Reading the interface between a minibinder and a rhodanese-like protein

The binder covers a largely nonpolar stretch of beta strands and neighboring loops on its target, a rhodanese-like domain-containing protein from Oceanospirillaceae. All structures and binding outcomes here are computed, with no experimental measurements behind them.

Target sequence: MKNNAIWLCLLMSSTVFAAPEPPATQWPGVELTEASLFSNAGYRIKRFRSPTPPTHEQATVIDTQTLLRMLAKQPDLPLIDVRPADITNGIFIYSAPHLSLPDSVWLPNVGKGVLDNDTTDYYRKHLTRLTEGDKNNPVVLFCRADCWMSWNAAKRAANWGYTQLYWYRDGIDGWEEADKTLVSVTPTLLGQE

Starting binder sequence: MTESERELMSLIESLAEPVREEKREDGLPTLERPRYFRFKGTTYKLVIHINEDGSATVALEEL

Structure prediction before any mutation:
């Protein structure tokens, strides 16, 4: 498709500058305890980009070699990328083309520790769709190495009764390390079109 | 204008408004990093440029 550029001239009055997002740390040198990193329900809520455990109590941890064998046996195995995106007016906004595993489905933000109702419904709806309504059908959840969001997404799906959850712990980084190709993937729509 | 066109214009306005509120230290017009999004099955690349007179110029590309 040829690029279509539309130039619009918008006249907007200056308004009060919007405050930036709160800083990650209020005081230098203050470290959070391990207990403060998880919600009461056991989801990771802080420091999502940090080392993850080598095991998962509610999912089978897989590496790239195992994933490749699984894909050879089931090429339509659902691969769910849970890396985040910003939201404006119910639309996912991202700052660069999103590269992910071939044939993967990008469900942004479903791996946060606390989900609002819209994100919860979004994750539940698409898990149902990808498993064809059978919670015994397998799915693979991933983000990056040292990324807790896919760990959370696996835990949440397990708590919803999914029984064949595979956590691809190294995610994008493991795929690239094995010299596998990434492709451009767009997010599954948050709402109806 | 269709309902979908109104929704798309509203999104563009919502993305442009914070850019107008930003200050550049050097006095030059504000330049914005691209915004990518999928709307009604189509992926767009949006670039916003705030002119010295406060008006915004936008480029919207279908990808």
């Amino acid at each position: 498709m040829k690029n279509n550029a539309i130039w619009l001239c918008l006249l907007m009055s200056s308004t009060v500058f919007a405050a930036p997002e709160p800083p990650a740390t209020q005081w230098p040198g203050v470290e959070l305890t391990e207990a403060s990193l998880f919600s009461n329900a056991g989801y990771r809520i802080k420091r999502f980009r940090s080392p993850t455990p080598p095991t998962h109590e509610q999912a089978t941890v897989i590496d790239t070699q195992t994933l490749l064998r699984m894909l050879a046996k089931q090429p339509d195995l659902p691969l769910i990328d849970v890396r985040p995106a910003d939201i404006t007016n119910g639309i996912f906004i991202y700052s660069a083309p999103h590269l992910s595993l071939p044939d993967s489905v990008w469900l942004p933000n479903v791996g946060k520790g606390v989900l609002d109702n819209d994100t919860t419904d979004y994750y539940r709806k698409h898990l149902t769709r990808l498993t064809e309504g059978d919670k015994n059908n397998p799915v693979v959840l991933f983000c990056r190495a040292d990324c807790w969001m896919s760990w959370n997404a696996a835990k949440r799906a397990a708590n919803w009764g999914y029984t064949q959850l595979y956590w691809y712990r190294d995610g994008i980084d493991g795929w690239e390390e094995a010299d596998k190709t990434l492709v451009s993937v767009t997010p599954t729509l948050l709402g109806q079109e | 204008m269709t309902e979908s066109e109104r929704e798309l214009m509203s999104l563009i306005e919502s993305l442009a408004e914070p850019v107008r509120e930003e200050k550049r230290e050097d006095g030059l017009p504000t330049l914005e990093r691209p915004r990518y999004f999928r709307f009604k099955g189509t992926t767009y690349k949006l670039v916003i440029h705030i002119n010295e007179d406060g008006s915004a110029t936008v480029a919207l590309e279908e990808l």

The binder has 63 residues, and every edit is made in it. The target residues discussed are all numbered 88 or higher. Each mutant is built on and compared with the baseline, the best design so far.

1. Q: Does L11H with R35I strengthen binding to the target? A: No, predicted binding gets much weaker. In the baseline, Leu11 on the binder's helix rests against the target's Thr88, Asn89 and Ile91, while Arg35 on its first strand lies against Ile93. The mutant cannot be placed reliably, and either edit could be responsible.

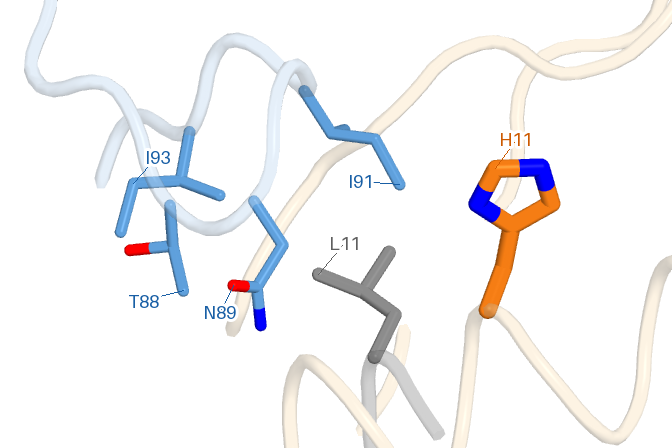
L11H near Thr88, Asn89, Ile91 and Ile93, with the old side chain gray, the new one orange and target residues blue. The close-ups each come from a single predicted structure, whose polar contacts are dashed; a bond that most other predictions lack is treated as absent in the text.

2. Q: Does R38V reduce binding? A: No, it greatly increases predicted binding and enters the baseline. Arg38, on the first strand, hydrogen-bonds to the backbone of target Pro187 and touches Leu189. Val38 instead nestles against Thr186 and Leu189. The binder shifts, losing its Ser10 backbone bond to Asn89 and its Thr43 packing against Thr186. A compact nonpolar group apparently suits this loop well enough to outweigh those losses.

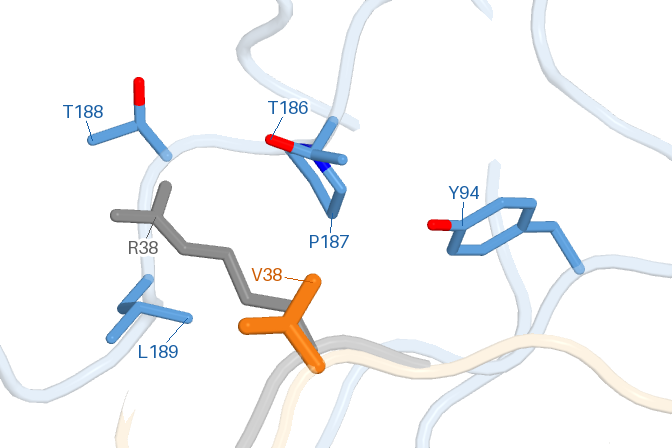
R38V beside target Thr186, Pro187 and Leu189.

3. Q: Does F37R with T57I make a better or a worse binder? A: A far worse one, by prediction. Phe37, on the first strand, lies against target Ile91 and Ile93, whereas Thr57, on the third, has no lasting contact in the baseline. No dependable complex emerges. Putting a charge against two isoleucines is the likelier cause, though this pair does not isolate it.

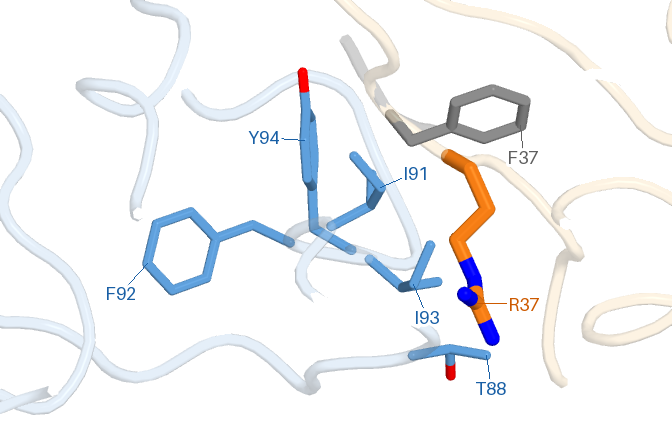
F37R laid onto the baseline pose, near target Ile91 and Ile93.

4. Q: If we make Y36I and V38M, do we lose affinity? A: Yes, predicted affinity falls sharply. Tyr36, on the first strand, pairs backbone to backbone with target Tyr94 and covers Tyr94 through Pro97. Ile36 keeps the backbone bond but loses Ser95, while Met38 meets the same residues as valine. The binder moves, and its Ser14 loses a hydrogen bond to Asn89. Either altered shape could spoil the fit.

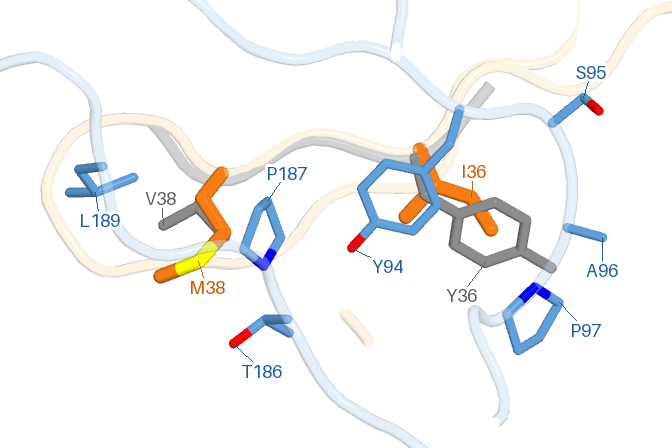
Y36I and V38M near target Tyr94, Pro97 and Leu189, with the old binder laid onto the new pose.

5. Q: Is R33V with R35D likely to hurt the interaction? A: Yes, it is expected to hurt badly. Of these first-strand residues, Arg33 has no consistent target contact and Arg35 leans on Ile93. The mutant's placement is uncertain. Aspartate lacks arginine's long hydrocarbon stem, which may matter beside isoleucine, but the pair also changes the binder's charge considerably.

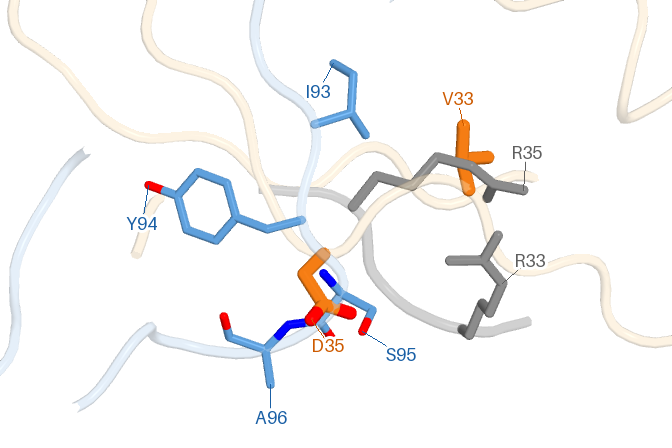
R33V and R35D laid onto the baseline pose, with target Ile93 through Ala96.

6. Q: Does L11I strengthen binding? A: No, modelled binding gets weaker. Leu11 reaches target Thr88, Asn89 and Ile91, but Ile11 reaches only Ile91. Both are nonpolar and equal in size, so branching closer to the backbone probably costs the reach this site needs.

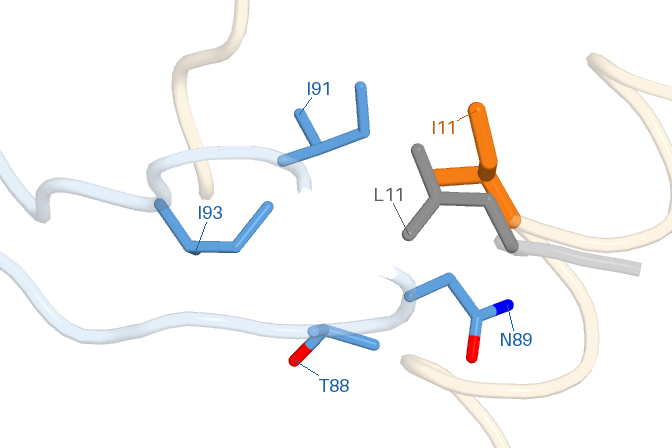
L11I beside target Thr88, Asn89 and Ile91.

7. Q: Does F37P with F39Y reduce binding? A: Yes, it greatly reduces computed binding. Phe37 covers target Ile91 and Ile93, and nearby Phe39 just grazes Ile91. The mutant has no trustworthy bound arrangement. Proline removes the aromatic ring and may distort the strand, although the added hydroxyl at position 39 could contribute.

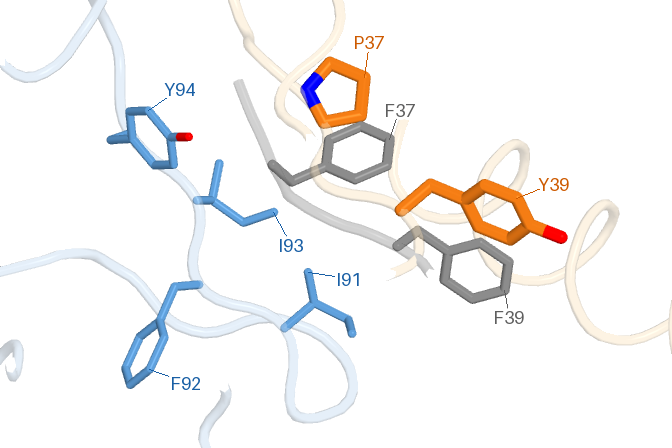
F37P and F39Y laid onto the baseline pose, near target Ile91 and Ile93.

8. Q: Does V38K make a better or a worse binder? A: A worse one, as modelled. Lys38 keeps valine's contacts with target Thr186 and Leu189 and adds hydrogen bonds to Thr186 and the Pro187 backbone. The binder's Phe39 also settles against Ile91. Extra contacts need not help: stripping water from a charged group may cost more than they repay, which would also fit arginine's showing here.

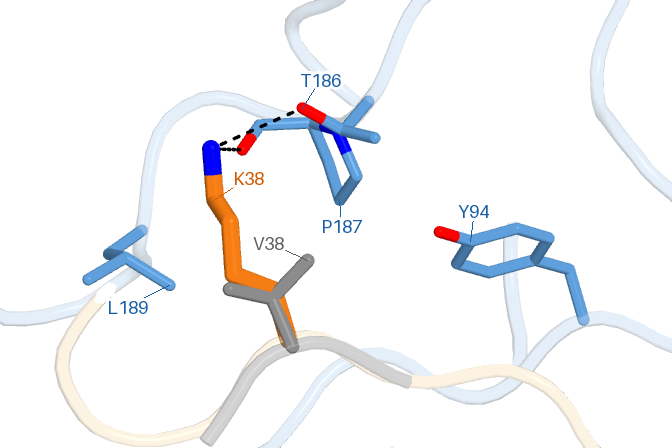
V38K beside target Thr186, Pro187 and Leu189.

9. Q: If we make L15M, do we lose affinity? A: Yes, computed affinity falls. At this helix position, both side chains touch target Thr88 and Ile93, although the binder shifts. The contacts alone do not explain the loss; methionine's greater flexibility may play a part.

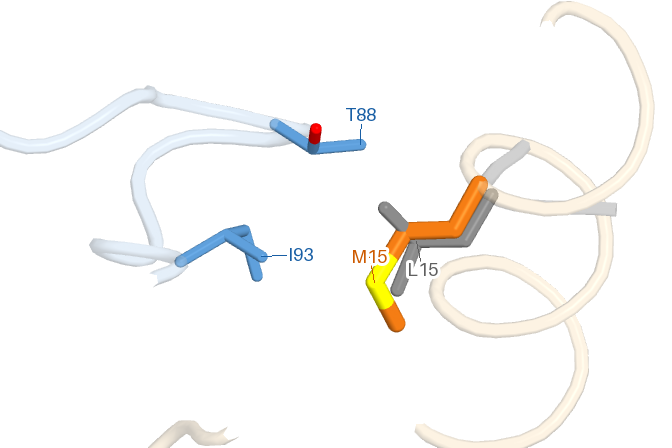
L15M beside target Thr88 and Ile93.

10. Q: Is F37R with V38I likely to hurt the interaction? A: Yes, the predicted harm is large. In the baseline, Phe37 meets target Ile91 and Ile93, and Val38 meets Thr186 and Leu189. The mutant finds no convincing position. F37R has now fared badly with two different partners, which points toward the arginine without clearing V38I.

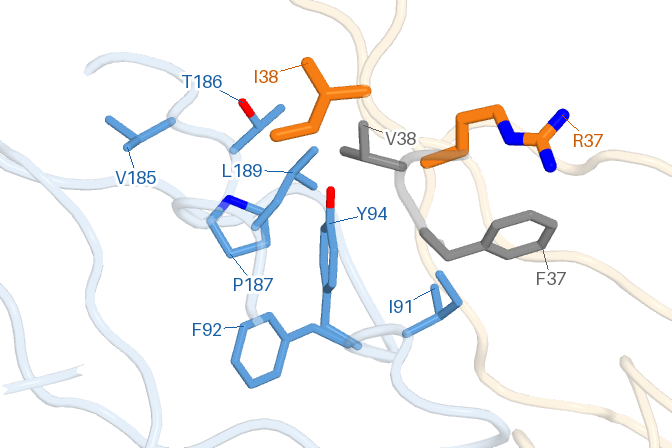
F37R and V38I laid onto the baseline pose, near target Ile91, Thr186 and Leu189.

11. Q: Does P18Q with T43E strengthen binding? A: Yes, it strengthens predicted binding, and both edits join the baseline. On the helix, Pro18 has no regular target contact, whereas Gln18 hydrogen-bonds to Thr88. On the second strand, Thr43 only brushes Tyr94 and Thr186, whereas Glu43 hydrogen-bonds to Tyr94 and rests against Thr186. Longer polar side chains seem to bridge these gaps, and removing proline may steady the helix, but neither edit can be credited alone.

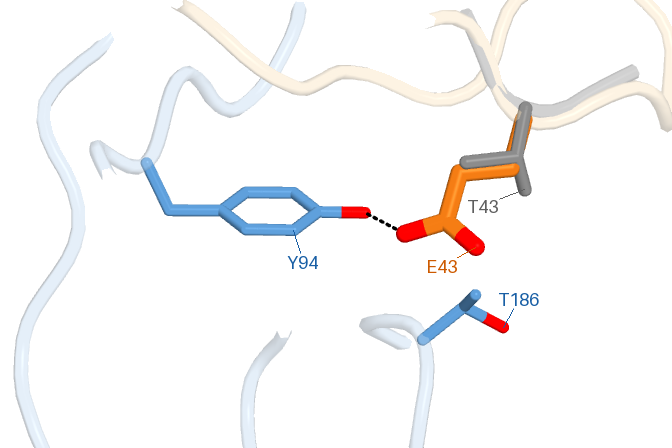
T43E beside target Tyr94 and Thr186.

12. Q: Does F37D reduce binding? A: Yes, predicted binding drops steeply. The ring that covers target Ile91 and Ile93 is gone, and the binder can no longer be placed with confidence. This single edit isolates position 37, where a short, charged side chain is presumably a poor partner for a greasy surface.

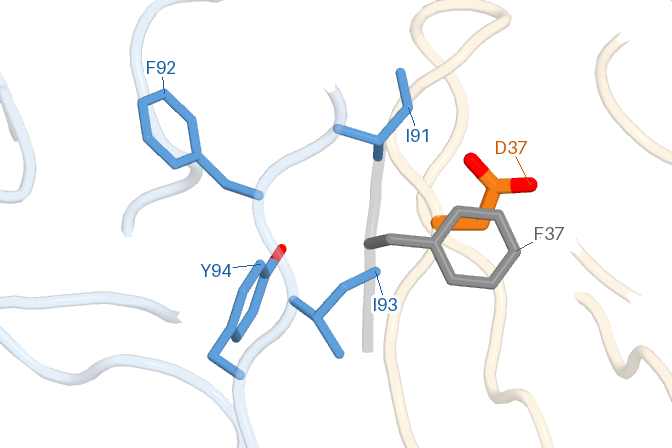
F37D laid onto the baseline pose, near target Ile91 and Ile93.

13. Q: Does S14N make a better or a worse binder? A: Neither; predicted binding stays comparable, and the baseline keeps serine. The binder shifts, but Asn14 hydrogen-bonds from the helix to target Asn89 as Ser14 does. One small polar group appears to stand in for the other.

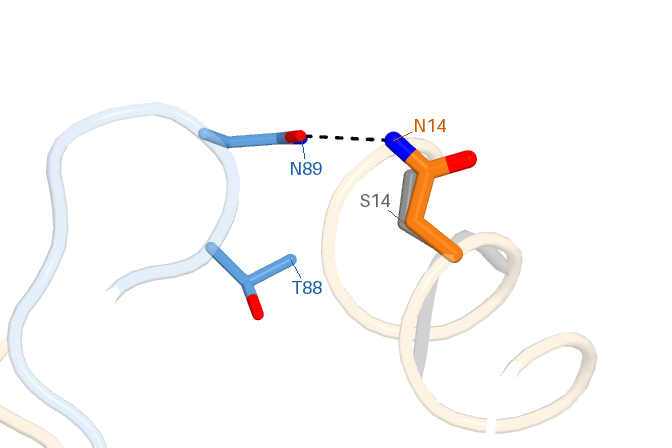
S14N near target Thr88 and Asn89, with the old binder laid onto the new pose.

14. Q: If we make Y36L, do we lose affinity? A: No, modelled affinity is about the same, and the edit is not carried forward. Leu36 preserves the backbone bond to target Tyr94 and the contacts from Tyr94 through Pro97. As the binder shifts, its Glu43 also presses against Tyr94. The aromatic ring therefore seems dispensable here.

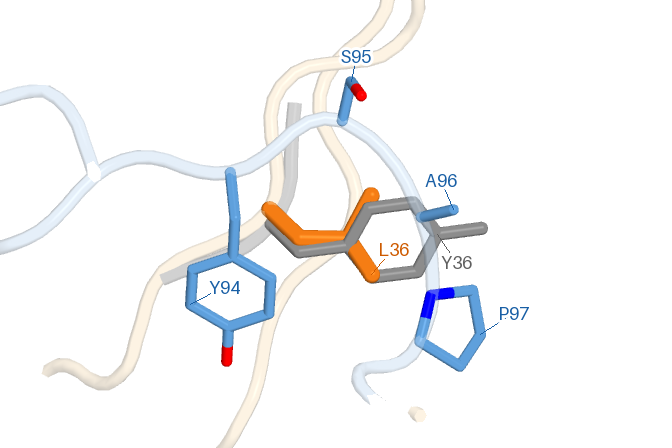
Y36L beside target Tyr94, Ser95, Ala96 and Pro97.

15. Q: Is F37L with E43F likely to hurt the interaction? A: Yes, it is predicted to hurt severely. The edits remove both the ring against target Ile91 and Ile93 and the carboxylate that bonds to Tyr94, and no reliable complex results. Leucine may be too small at 37, or phenylalanine ill suited to 43; this pair cannot separate the two.

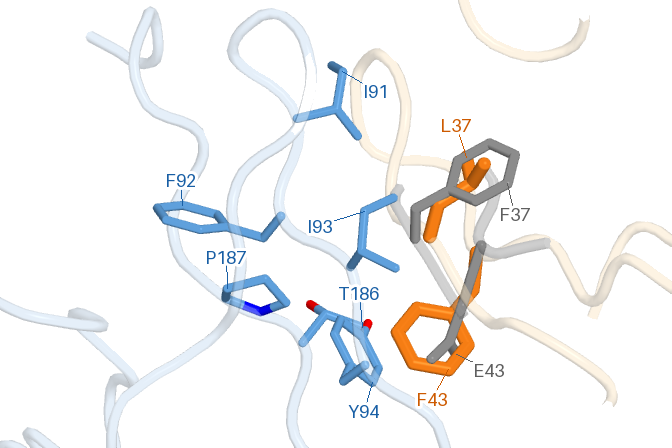
F37L and E43F with target Ile91, Ile93, Tyr94 and Thr186.

16. Q: Does P34T strengthen binding? A: Yes, it strengthens computed binding and enters the baseline. Proline and threonine alike only skim target Tyr94 and Ser95, so direct contacts do not explain the gain. The binder does shift, and restoring a backbone NH may let its first strand take a more favorable shape.

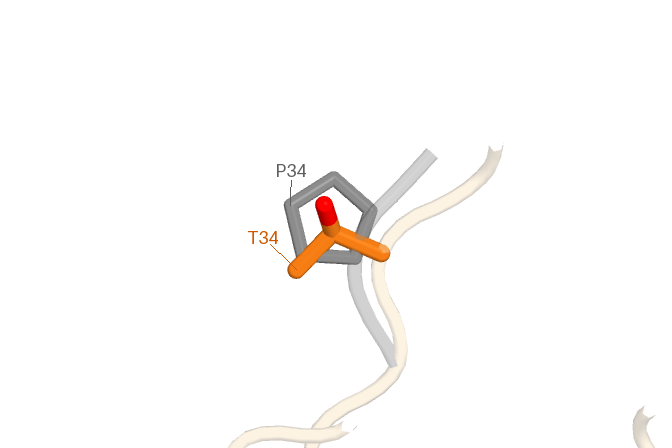
P34T, with no target residue close enough to be drawn.

17. Q: Does S14E reduce binding? A: No, predicted binding holds, and the baseline is unchanged. Ser14 now makes only glancing contact with target Thr88 and Asn89, while Glu14 lies against Thr88. Together with S14N, this suggests a position that tolerates varied polar residues.

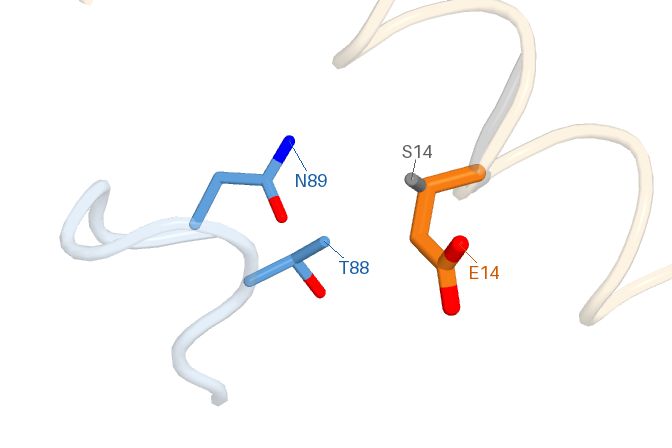
S14E near target Thr88 and Asn89, with the old binder laid onto the new pose.

18. Q: Does S10A with R35K make a better or a worse binder? A: Neither; modelled binding stays comparable, and neither edit is kept. Helix position 10 hardly reaches target Asn89 with either side chain. Lys35 leans on Ile93 as Arg35 does, plausibly because both have a long hydrocarbon stem.

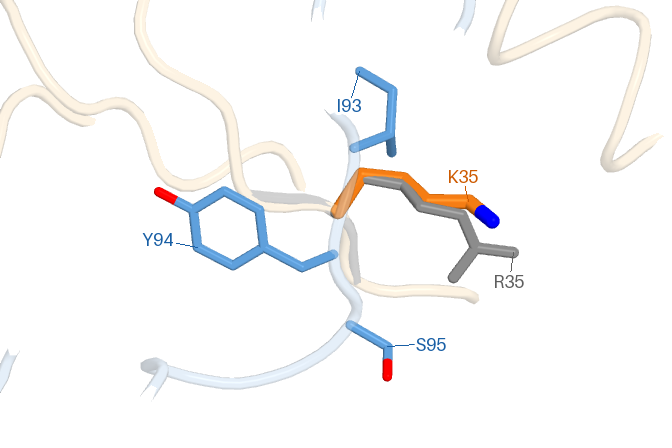
R35K beside target Ile93, Tyr94 and Ser95.

The best design of the series is mutant 16, which carries P18Q, P34T, R38V and T43E. It is predicted to bind far better than the starting binder, and its interface is modelled with confidence.

Final binder sequence: MTESERELMSLIESLAEQVREEKREDGLPTLERTRYFVFKGTEYKLVIHINEDGSATVALEEL

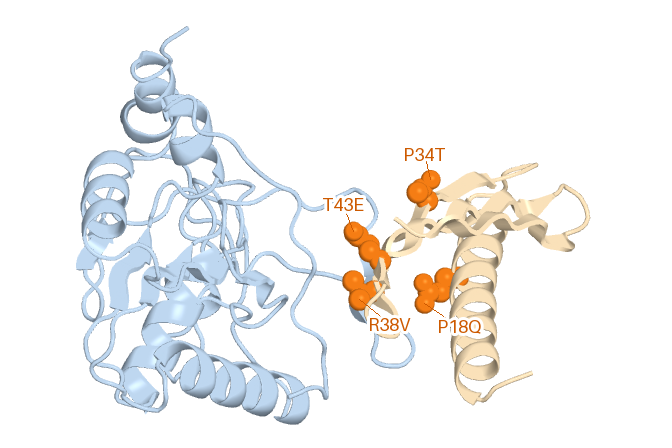
The whole final complex, with the target pale blue, the binder pale orange and the side chains that differ from the start as orange spheres.

The predictions favor a binder that covers the target's Ile91 and Ile93 with well-shaped nonpolar groups: Phe37 from the first strand, and Leu11 and Leu15 from the helix. Alongside them, position 35 accepts arginine or lysine, and position 36 accepts tyrosine or leucine while its backbone pairs with target Tyr94. Compact Val38 suits the loop bearing Thr186 and Leu189. Around this core, Gln18 and Glu43 are favored as a pair, offering hydrogen bonds to Thr88 and Tyr94, and threonine is preferred to proline at 34. Position 14 leaves room for different polar side chains.

The predictions disfavor long, positively charged residues at 38, even when they add hydrogen bonds, and the seemingly mild swaps to isoleucine at 11 or methionine at 15. Above all, they favor keeping Phe37: every mutant that replaces it has much weaker predicted binding, although only aspartate is tested there alone.